The target is a DUF29 family protein from Cyanophyceae.

Target sequence: MEEILTLHELLLAGDVNRALAIVEEMEEMGLTAIRNRIRSYSKILLIHLIKQAAEKRSTRSWELSIQNSVDEILNTNQRSAGSYYIKRDELTAILEKVYGLALKAAAIEAFEGRHEAEELAAMVDRPEILQQALKMIAPEQ

Starting minibinder sequence: SEELRETNRSLAEIITRLYAMASSGAVYSLVDDFYAKYDPNAEGYAELRERRGRKIRRALLKILVYAIETYQANGNAGDKTAQEYYAWAKRELA

Predicted structure:
Amino acid sequence: MEEILTLHELLLAGDVNRALAIVEEMEEMGLTAIRNRIRSYSKILLIHLIKQAAEKRSTRSWELSIQNSVDEILNTNQRSAGSYYIKRDELTAILEKVYGLALKAAAIEAFEGRHEAEELAAMVDRPEILQQALKMIAPEQ
Amino acid sequence: SEELRETNRSLAEIITRLYAMASSGAVYSLVDDFYAKYDPNAEGYAELRERRGRKIRRALLKILVYAIETYQANGNAGDKTAQEYYAWAKRELA
């Protein structure tokens, strides 16, 4: 990772102010990656919640996908100091931003693809699904 | 001098931030940033992430040790927090 090499070189050169800037950049890169990883698993979570709501059933495979997605989101979001990187308001925004993509992906799979995304949207309650997802991934804020 | 005070303050901040990254899961998020365009569910990624994260962590620990040694040499050998982080980092590298 280029930032680690640059940080080391700057400290050896005694350029402590630039070294601090690199450390700050690495922290921001880490936070960006946390958001992106949570977004990716949030989409998977929502796909399966939408399928469950639309088809009014579940499968072992869907339950595993839901549990894995929730576990990955919670583990990614946990800080070592016993707090969370991404708070409830930002988690809500992430869920809202990926919902449309999750709906389109769910429409390909639900009912063996017989319905367009707009038809599938009418079968489910978006606010309810978002609240269900948020309850799973934001335990206490 | 003002310059020395500023340098020591910046070193203390670097030490604190490197300690926080090396002692948490943050190193794995740096791996995720590098592979951000890859599917996180890709086969073999979990193993790659763990292996790369450990390498990054060791590199950060070595840099942390160097930063603490420099900070202590700048007249801060009595800083107990730096002493604790130093001992911890040396144990982790052993």

All structures and binding outcomes described here are computed predictions, and none has been measured.

The first mutant carries Leu18→Asp in helix 1 of the binder, and it ranks far worse than the starting sequence. Leu18 rests against the target's Val23, whereas with aspartate the binder cannot be placed reliably on the target. The likely cause is that a carboxylate gives up water on entering a nonpolar contact and finds no partner to compensate. Leucine stays.

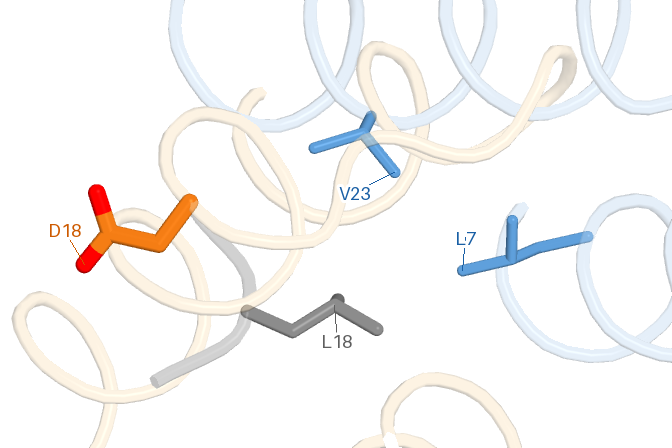
Leu18→Asp laid onto the earlier pose near target Leu7 and Val23, with the old side chain gray, the new one orange and target residues blue. Each close-up shows one of several predicted models, with close polar atoms joined by dashes; the text follows the consensus of the predictions, so the two can differ.

Met21→Asn, a turn further along helix 1, is computed to be strongly unfavorable. The methionine lies against the target's Glu27, and the mutant yields no trustworthy model of the complex. Glutamate has a hydrocarbon stem as well as a charged tip, and a long nonpolar side chain probably covers that stem better than a short polar amide can. The edit is dropped.

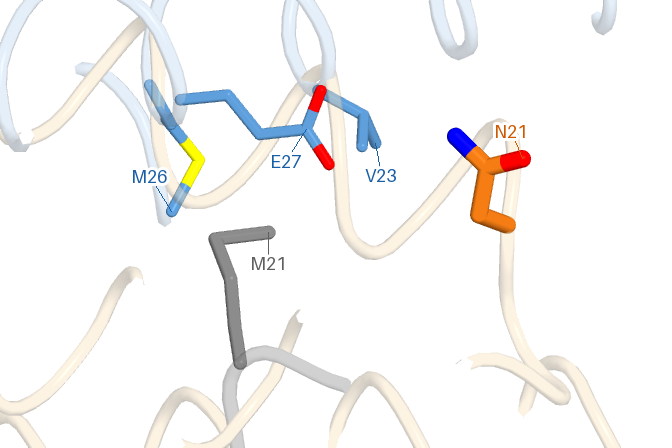
Met21→Asn laid onto the earlier pose, with target Val23, Met26 and Glu27.

In helix 2, Asp33→Tyr ranks far higher than the parent sequence, meaning the best design so far. The aspartate sits against the target's Met29, while tyrosine keeps that contact and extends to target Thr32. An aromatic ring plausibly suits methionine and the threonine methyl group much better than a charge does. Although binder Asn41 loses its hydrogen bond to target Tyr41, this mutant becomes the parent sequence.

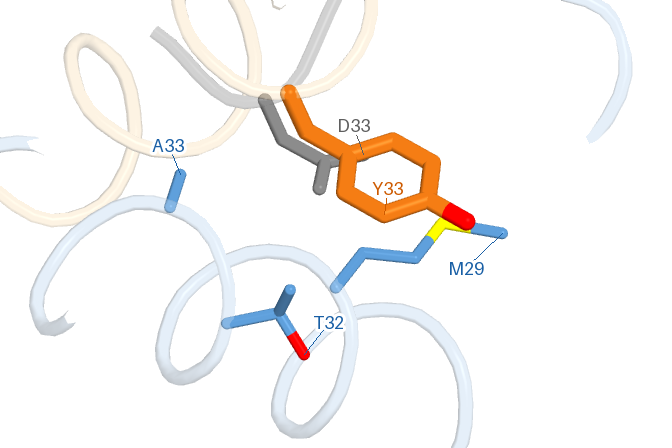
Asp33→Tyr beside target Met29, Thr32 and Ala33.

Arg5→Lys, near the start of helix 1, leaves the ranking essentially unchanged. Neither side chain makes a lasting contact with the target, and both are positively charged, so the interface has little to respond to. The parent sequence keeps arginine.

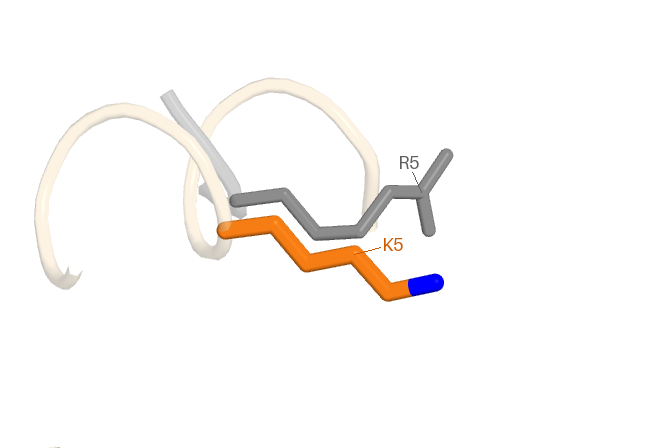
Arg5→Lys, with no target residue close enough to be drawn.

The helix 1 mutant Leu11→Ser ranks about level with the parent sequence. Leucine leans on the target's Val16, which the smaller, polar serine only grazes. Meanwhile binder Ile14 moves its contact from target Val23 to Val16, and binder Ile63 picks up target Ile4. These adjustments may make up for the missing nonpolar surface. The edit is not carried forward.

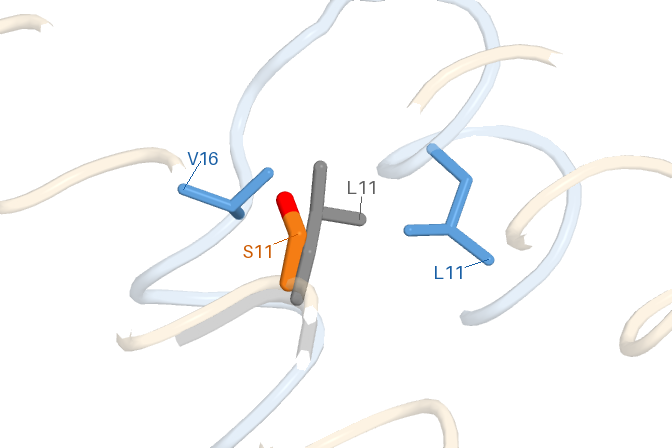
Leu11→Ser on the binder, facing the target's Leu11 and Val16.

With Asp32→Arg in helix 2, the design ranks far lower. Asp32 forms a salt bridge with the target's Arg37, and once its charge is reversed no dependable binding arrangement is predicted. The natural inference is that an attraction has become a repulsion, perhaps made worse by the bulk of arginine. Aspartate is retained.

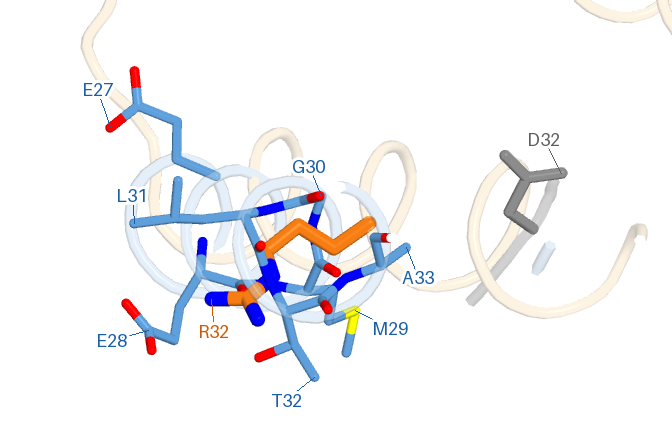
Asp32→Arg laid onto the earlier pose, alongside the target stretch from Glu27 to Ala33.

Ala26→Phe, early in helix 2, is computed to be favorable. Alanine hardly reaches the target's Tyr85, but the phenyl ring settles against target Glu27, Gly30, Ile34 and Tyr85. Glycine leaves room on the surface of a helix, and the ring probably fills that room while meeting nonpolar and aromatic neighbors. Elsewhere, binder Leu18, Leu30 and Tyr38 gain contacts with target Leu7, Met1 and Ala33, respectively. Phe26 joins Tyr33 in the parent sequence.

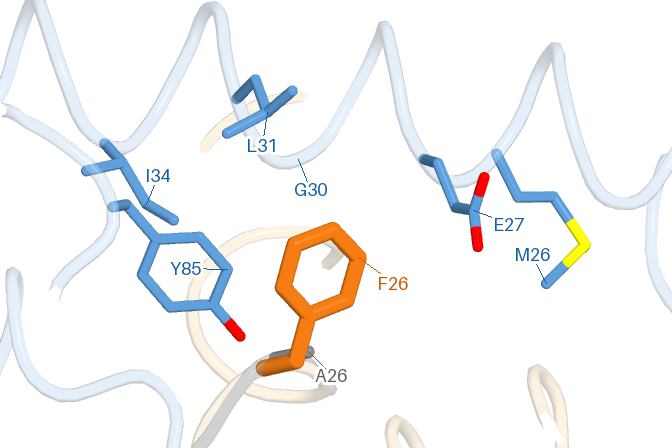
Ala26→Phe among target Glu27, Gly30, Ile34 and Tyr85.

In helix 3, Tyr66→Pro is computed to be neutral. Tyrosine lies across the target's Leu11 and Leu12, and proline holds no steady contact. Binder Ile14 trades target Val23 for Val16, binder Arg17 gains target Leu20, and binder Tyr38 leaves target Ala33 and Asn36. Losing a ring and putting proline in a helix would usually carry a cost, and the contacts do not clearly explain its absence. Tyrosine remains.

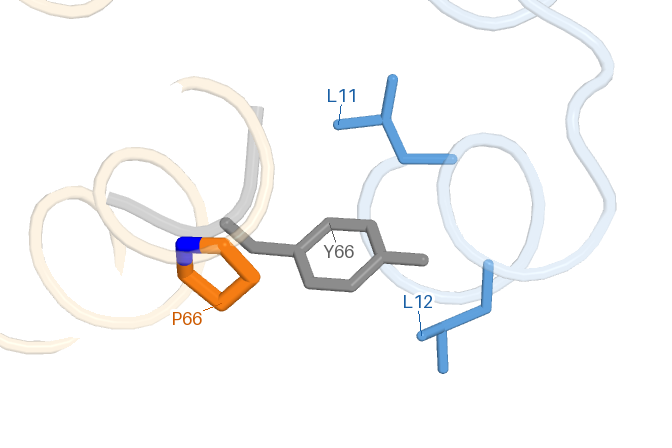
Tyr66→Pro opposite target Leu11 and Leu12.

Met21→His in helix 1 ranks worse than the parent sequence. Methionine here contacts the target's Met26 and Glu27. Histidine keeps Glu27 and loses Met26, instead touching and hydrogen bonding to target Tyr85. Binder Arg17 also loses its packing against target Glu27, as does binder Tyr38 against target Ala33 and Asn36. Taken with the asparagine mutant, this suggests that the site prefers a flexible nonpolar chain, even when a polar replacement finds a hydrogen bond. Methionine is kept.

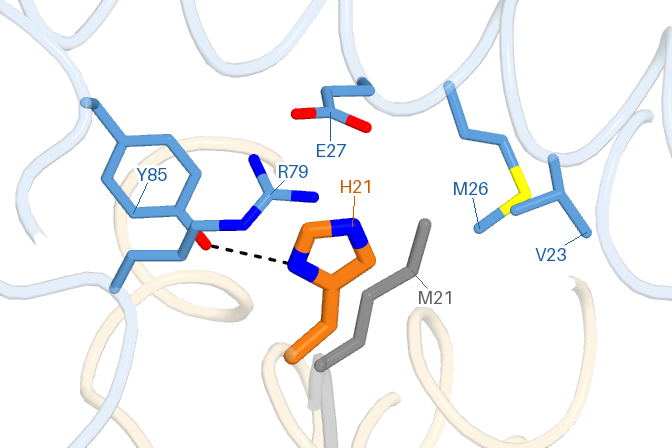
Met21→His with target Val23, Met26, Glu27, Arg79 and Tyr85.

Glu13→Gln, also in helix 1, makes no appreciable difference to the ranking. Both side chains rest on the target's Leu20. The edit removes a charge while preserving length and shape, so the charge appears to matter little to this contact. The parent sequence is unchanged.

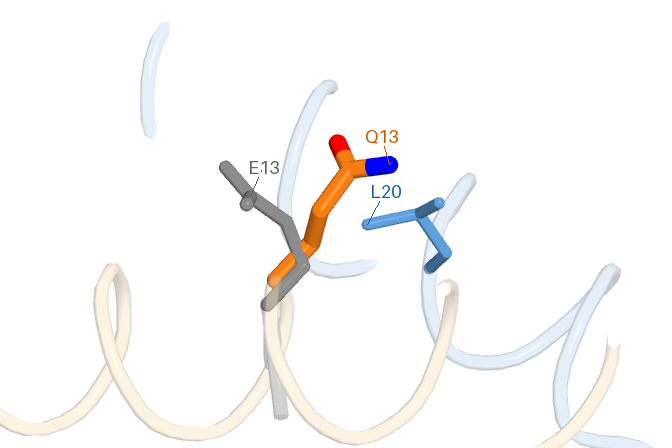
Glu13→Gln next to target Leu20.

A turn along the same helix, Arg17→Lys ranks about the same as the parent sequence. Arginine contacts the target's Val23 and Glu27 and forms a salt bridge with the latter. Lysine does all this and adds target Leu20, although binder Leu18 and Leu30 lose touch with target Leu7 and Met1. Either residue seems able to supply a long nonpolar stem with a positive tip. Arginine stays.

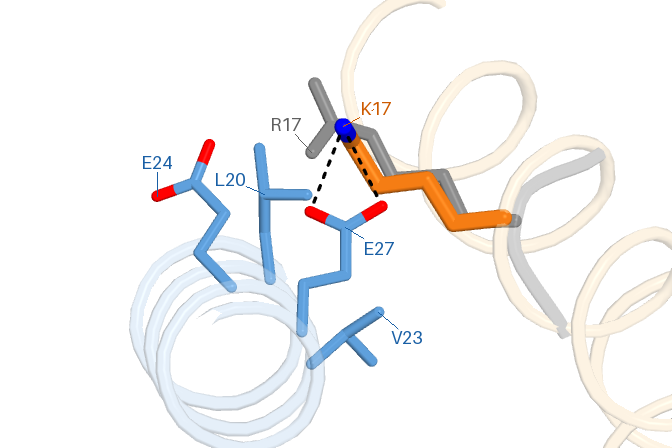
Arg17→Lys near target Leu20, Val23, Glu24 and Glu27.

Arg5→Lys, now made in the parent sequence containing Phe26, is again computed to be neutral. This helix 1 position still has no persistent partner on the target with either side chain, and the edit is left out.

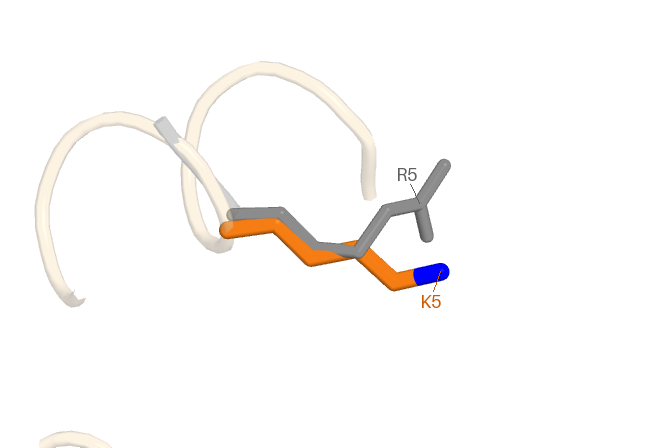
Arg5→Lys in close-up, with no target residue within drawing range.

The Glu13→Trp mutant ranks on a par with the parent sequence. Glutamate lies against the target's Leu20, whereas the much larger tryptophan only brushes it. A big hydrophobic ring generally helps only where it has a surface to cover. With glutamine also neutral, this helix 1 position looks tolerant, and it remains glutamate.

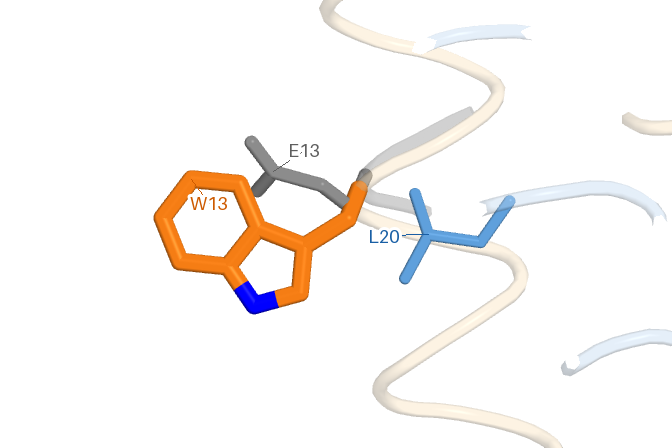
Glu13→Trp beside target Leu20.

Arg49→Glu in helix 3 is computed to be highly unfavorable. Arg49 sits close to the target's Arg37, so reversing its charge might be expected to turn repulsion into a salt bridge. Yet the glutamate finds no stable contact, and the binder shifts on the target. Binder Leu30 comes away from target Met1, and binder Tyr38 from target Ala33 and Asn36. The local contacts do not explain why arginine does so much better, but the result shows that neighboring like charges need not be a defect. Arg49 is retained.

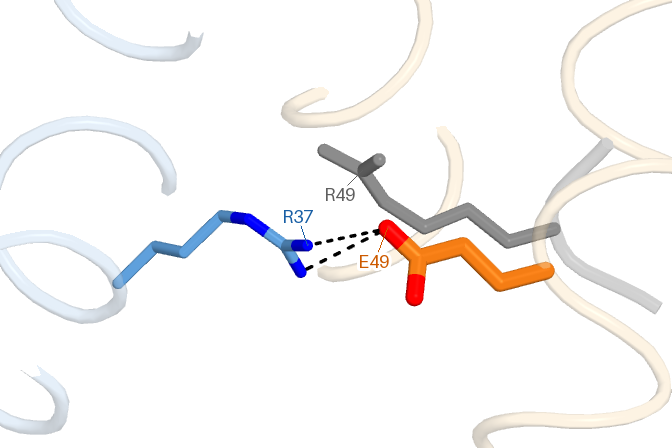
Arg49→Glu and the target's Arg37.

Ser10→Leu in helix 1 has little effect on the ranking. Serine touches the target's Val16 and hydrogen bonds to its Asn17, while leucine lies against both without that bond. Binder Ile14 exchanges target Val23 for Val16, and binder Arg17 gains target Leu20. The added packing may roughly offset the lost polar interaction. Serine is kept.

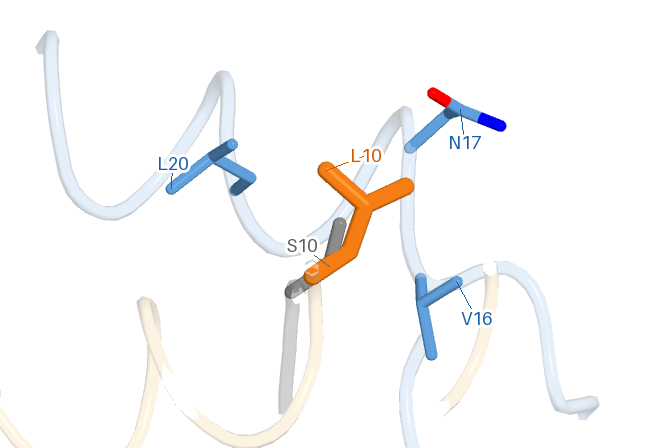
Ser10→Leu with target Val16, Asn17 and Leu20.

Tyr38→Asp, in the loop after helix 2, ranks higher than the parent sequence. Tyrosine contacts the target's Ala33 and Asn36 and makes a backbone hydrogen bond to its Ser40, whereas aspartate merely skims Ser40. The gains appear elsewhere: binder Asn41 recovers its hydrogen bond to target Tyr41, and binder Arg49 now lies against target Arg37. A smaller residue may let this region seat more comfortably, although the contacts at position 38 alone do not account for the improvement. Asp38 enters the parent sequence.

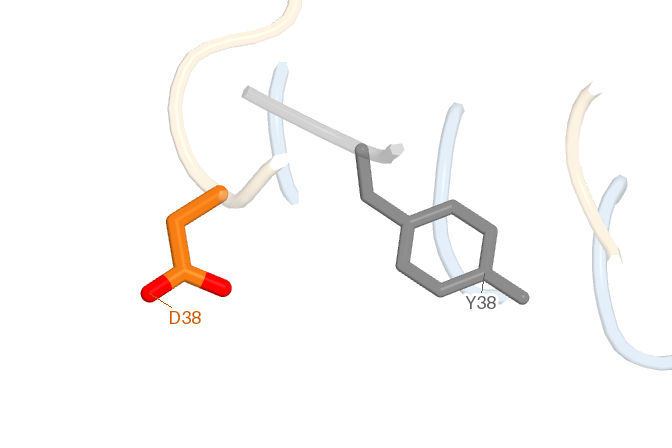
Tyr38→Asp with the old binder laid onto the new pose and no target residue near enough to be drawn.

Made alongside Asp38, Ser10→Leu once more ranks level with the parent sequence. This time serine contacts only the target's Val16, and leucine extends to its Asn17. Binder Arg17 shifts its packing from target Glu27 to Leu20, and binder Ile14 loses target Val23. In both backgrounds, leucine seems to redistribute contacts along helix 1 with no net benefit, and it is not adopted.

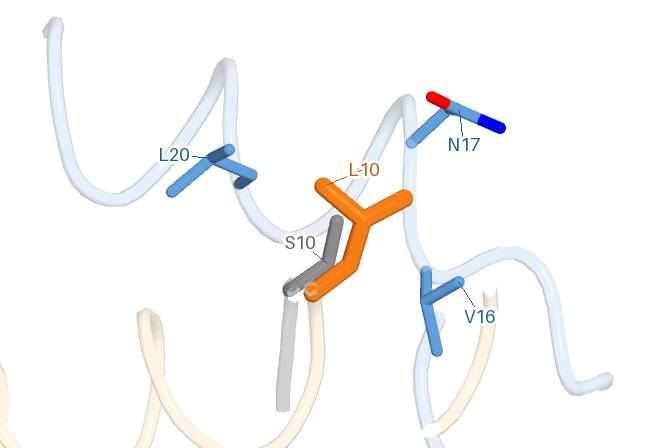
Ser10→Leu facing Val16, Asn17 and Leu20 of the target.

The loop edit Asn41→Thr is computed to be neutral. Asparagine hydrogen bonds to the target's Tyr41, while the shorter threonine makes only glancing contact with target Tyr41 and Ile44. Binder Asp38 gains a backbone hydrogen bond to target Ser40, which may compensate. The bond from Asn41 thus appears dispensable, a reason for caution in crediting it with the benefit of Tyr38→Asp. Asparagine stays.

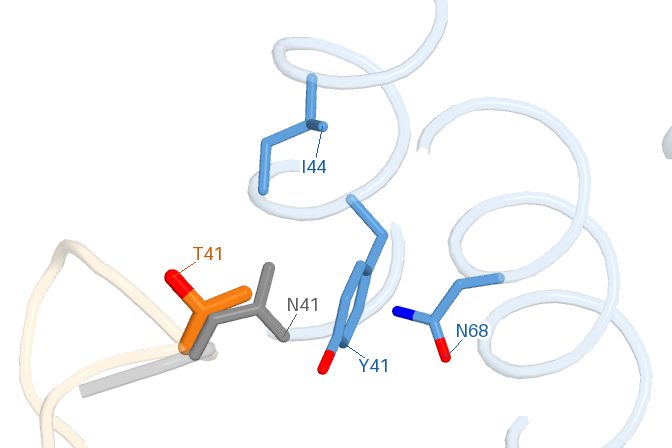
Asn41→Thr near target Tyr41, Ile44 and Asn68.

The best design overall is Ala26→Phe/Asp33→Tyr/Tyr38→Asp. It ranks far better than the starting sequence, and its interface is predicted with confidence.

Final sequence: SEELRETNRSLAEIITRLYAMASSGFVYSLVDYFYAKDDPNAEGYAELRERRGRKIRRALLKILVYAIETYQANGNAGDKTAQEYYAWAKRELA

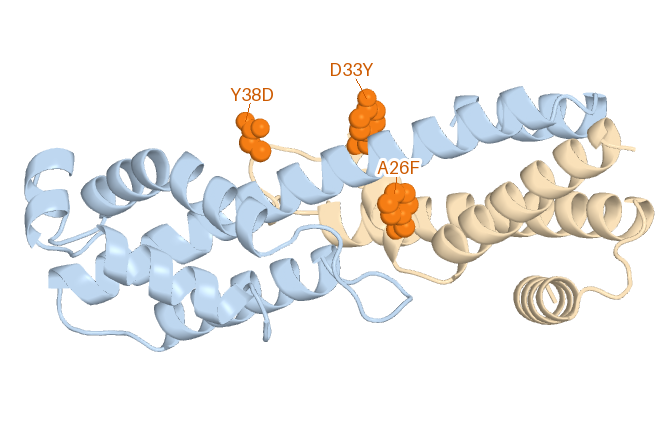
The whole final complex, with the target pale blue, the binder pale orange and the side chains that differ from the start as orange spheres.

Against this target, the predictions favor a largely nonpolar contact surface on binder helices 1 and 2. Leu18 meets target Leu7 in the final model, and the flexible Met21 covers target Val23, Met26 and Glu27. Aromatic rings are favored at binder position 26, over target Gly30 and beside Ile34 and Tyr85, and especially at position 33, against target Met29 and Thr32. Binder Ile14 in helix 1 and Ile56, Leu60 and Ile63 in helix 3 extend the nonpolar surface, though no edit tests them.

Around the target's Arg37, the predictions favor an acidic residue at binder position 32 and, less intuitively, arginine at position 49. In the binder loop, the small aspartate is preferred to tyrosine at position 38 despite touching less of the target. Binder position 17 pairs with target Glu27 about equally well as arginine or lysine, while positions 5, 10, 11, 13, 41 and 66 accept the replacements tried without improving.

The edits to avoid, by these predictions, are a negative charge at binder position 18, polar replacements for Met21, and charge reversal at position 32 or 49. Added bulk is computed to help where it meets a matching target surface, as at positions 26 and 33, and a new hydrogen bond or a larger side chain is not enough by itself.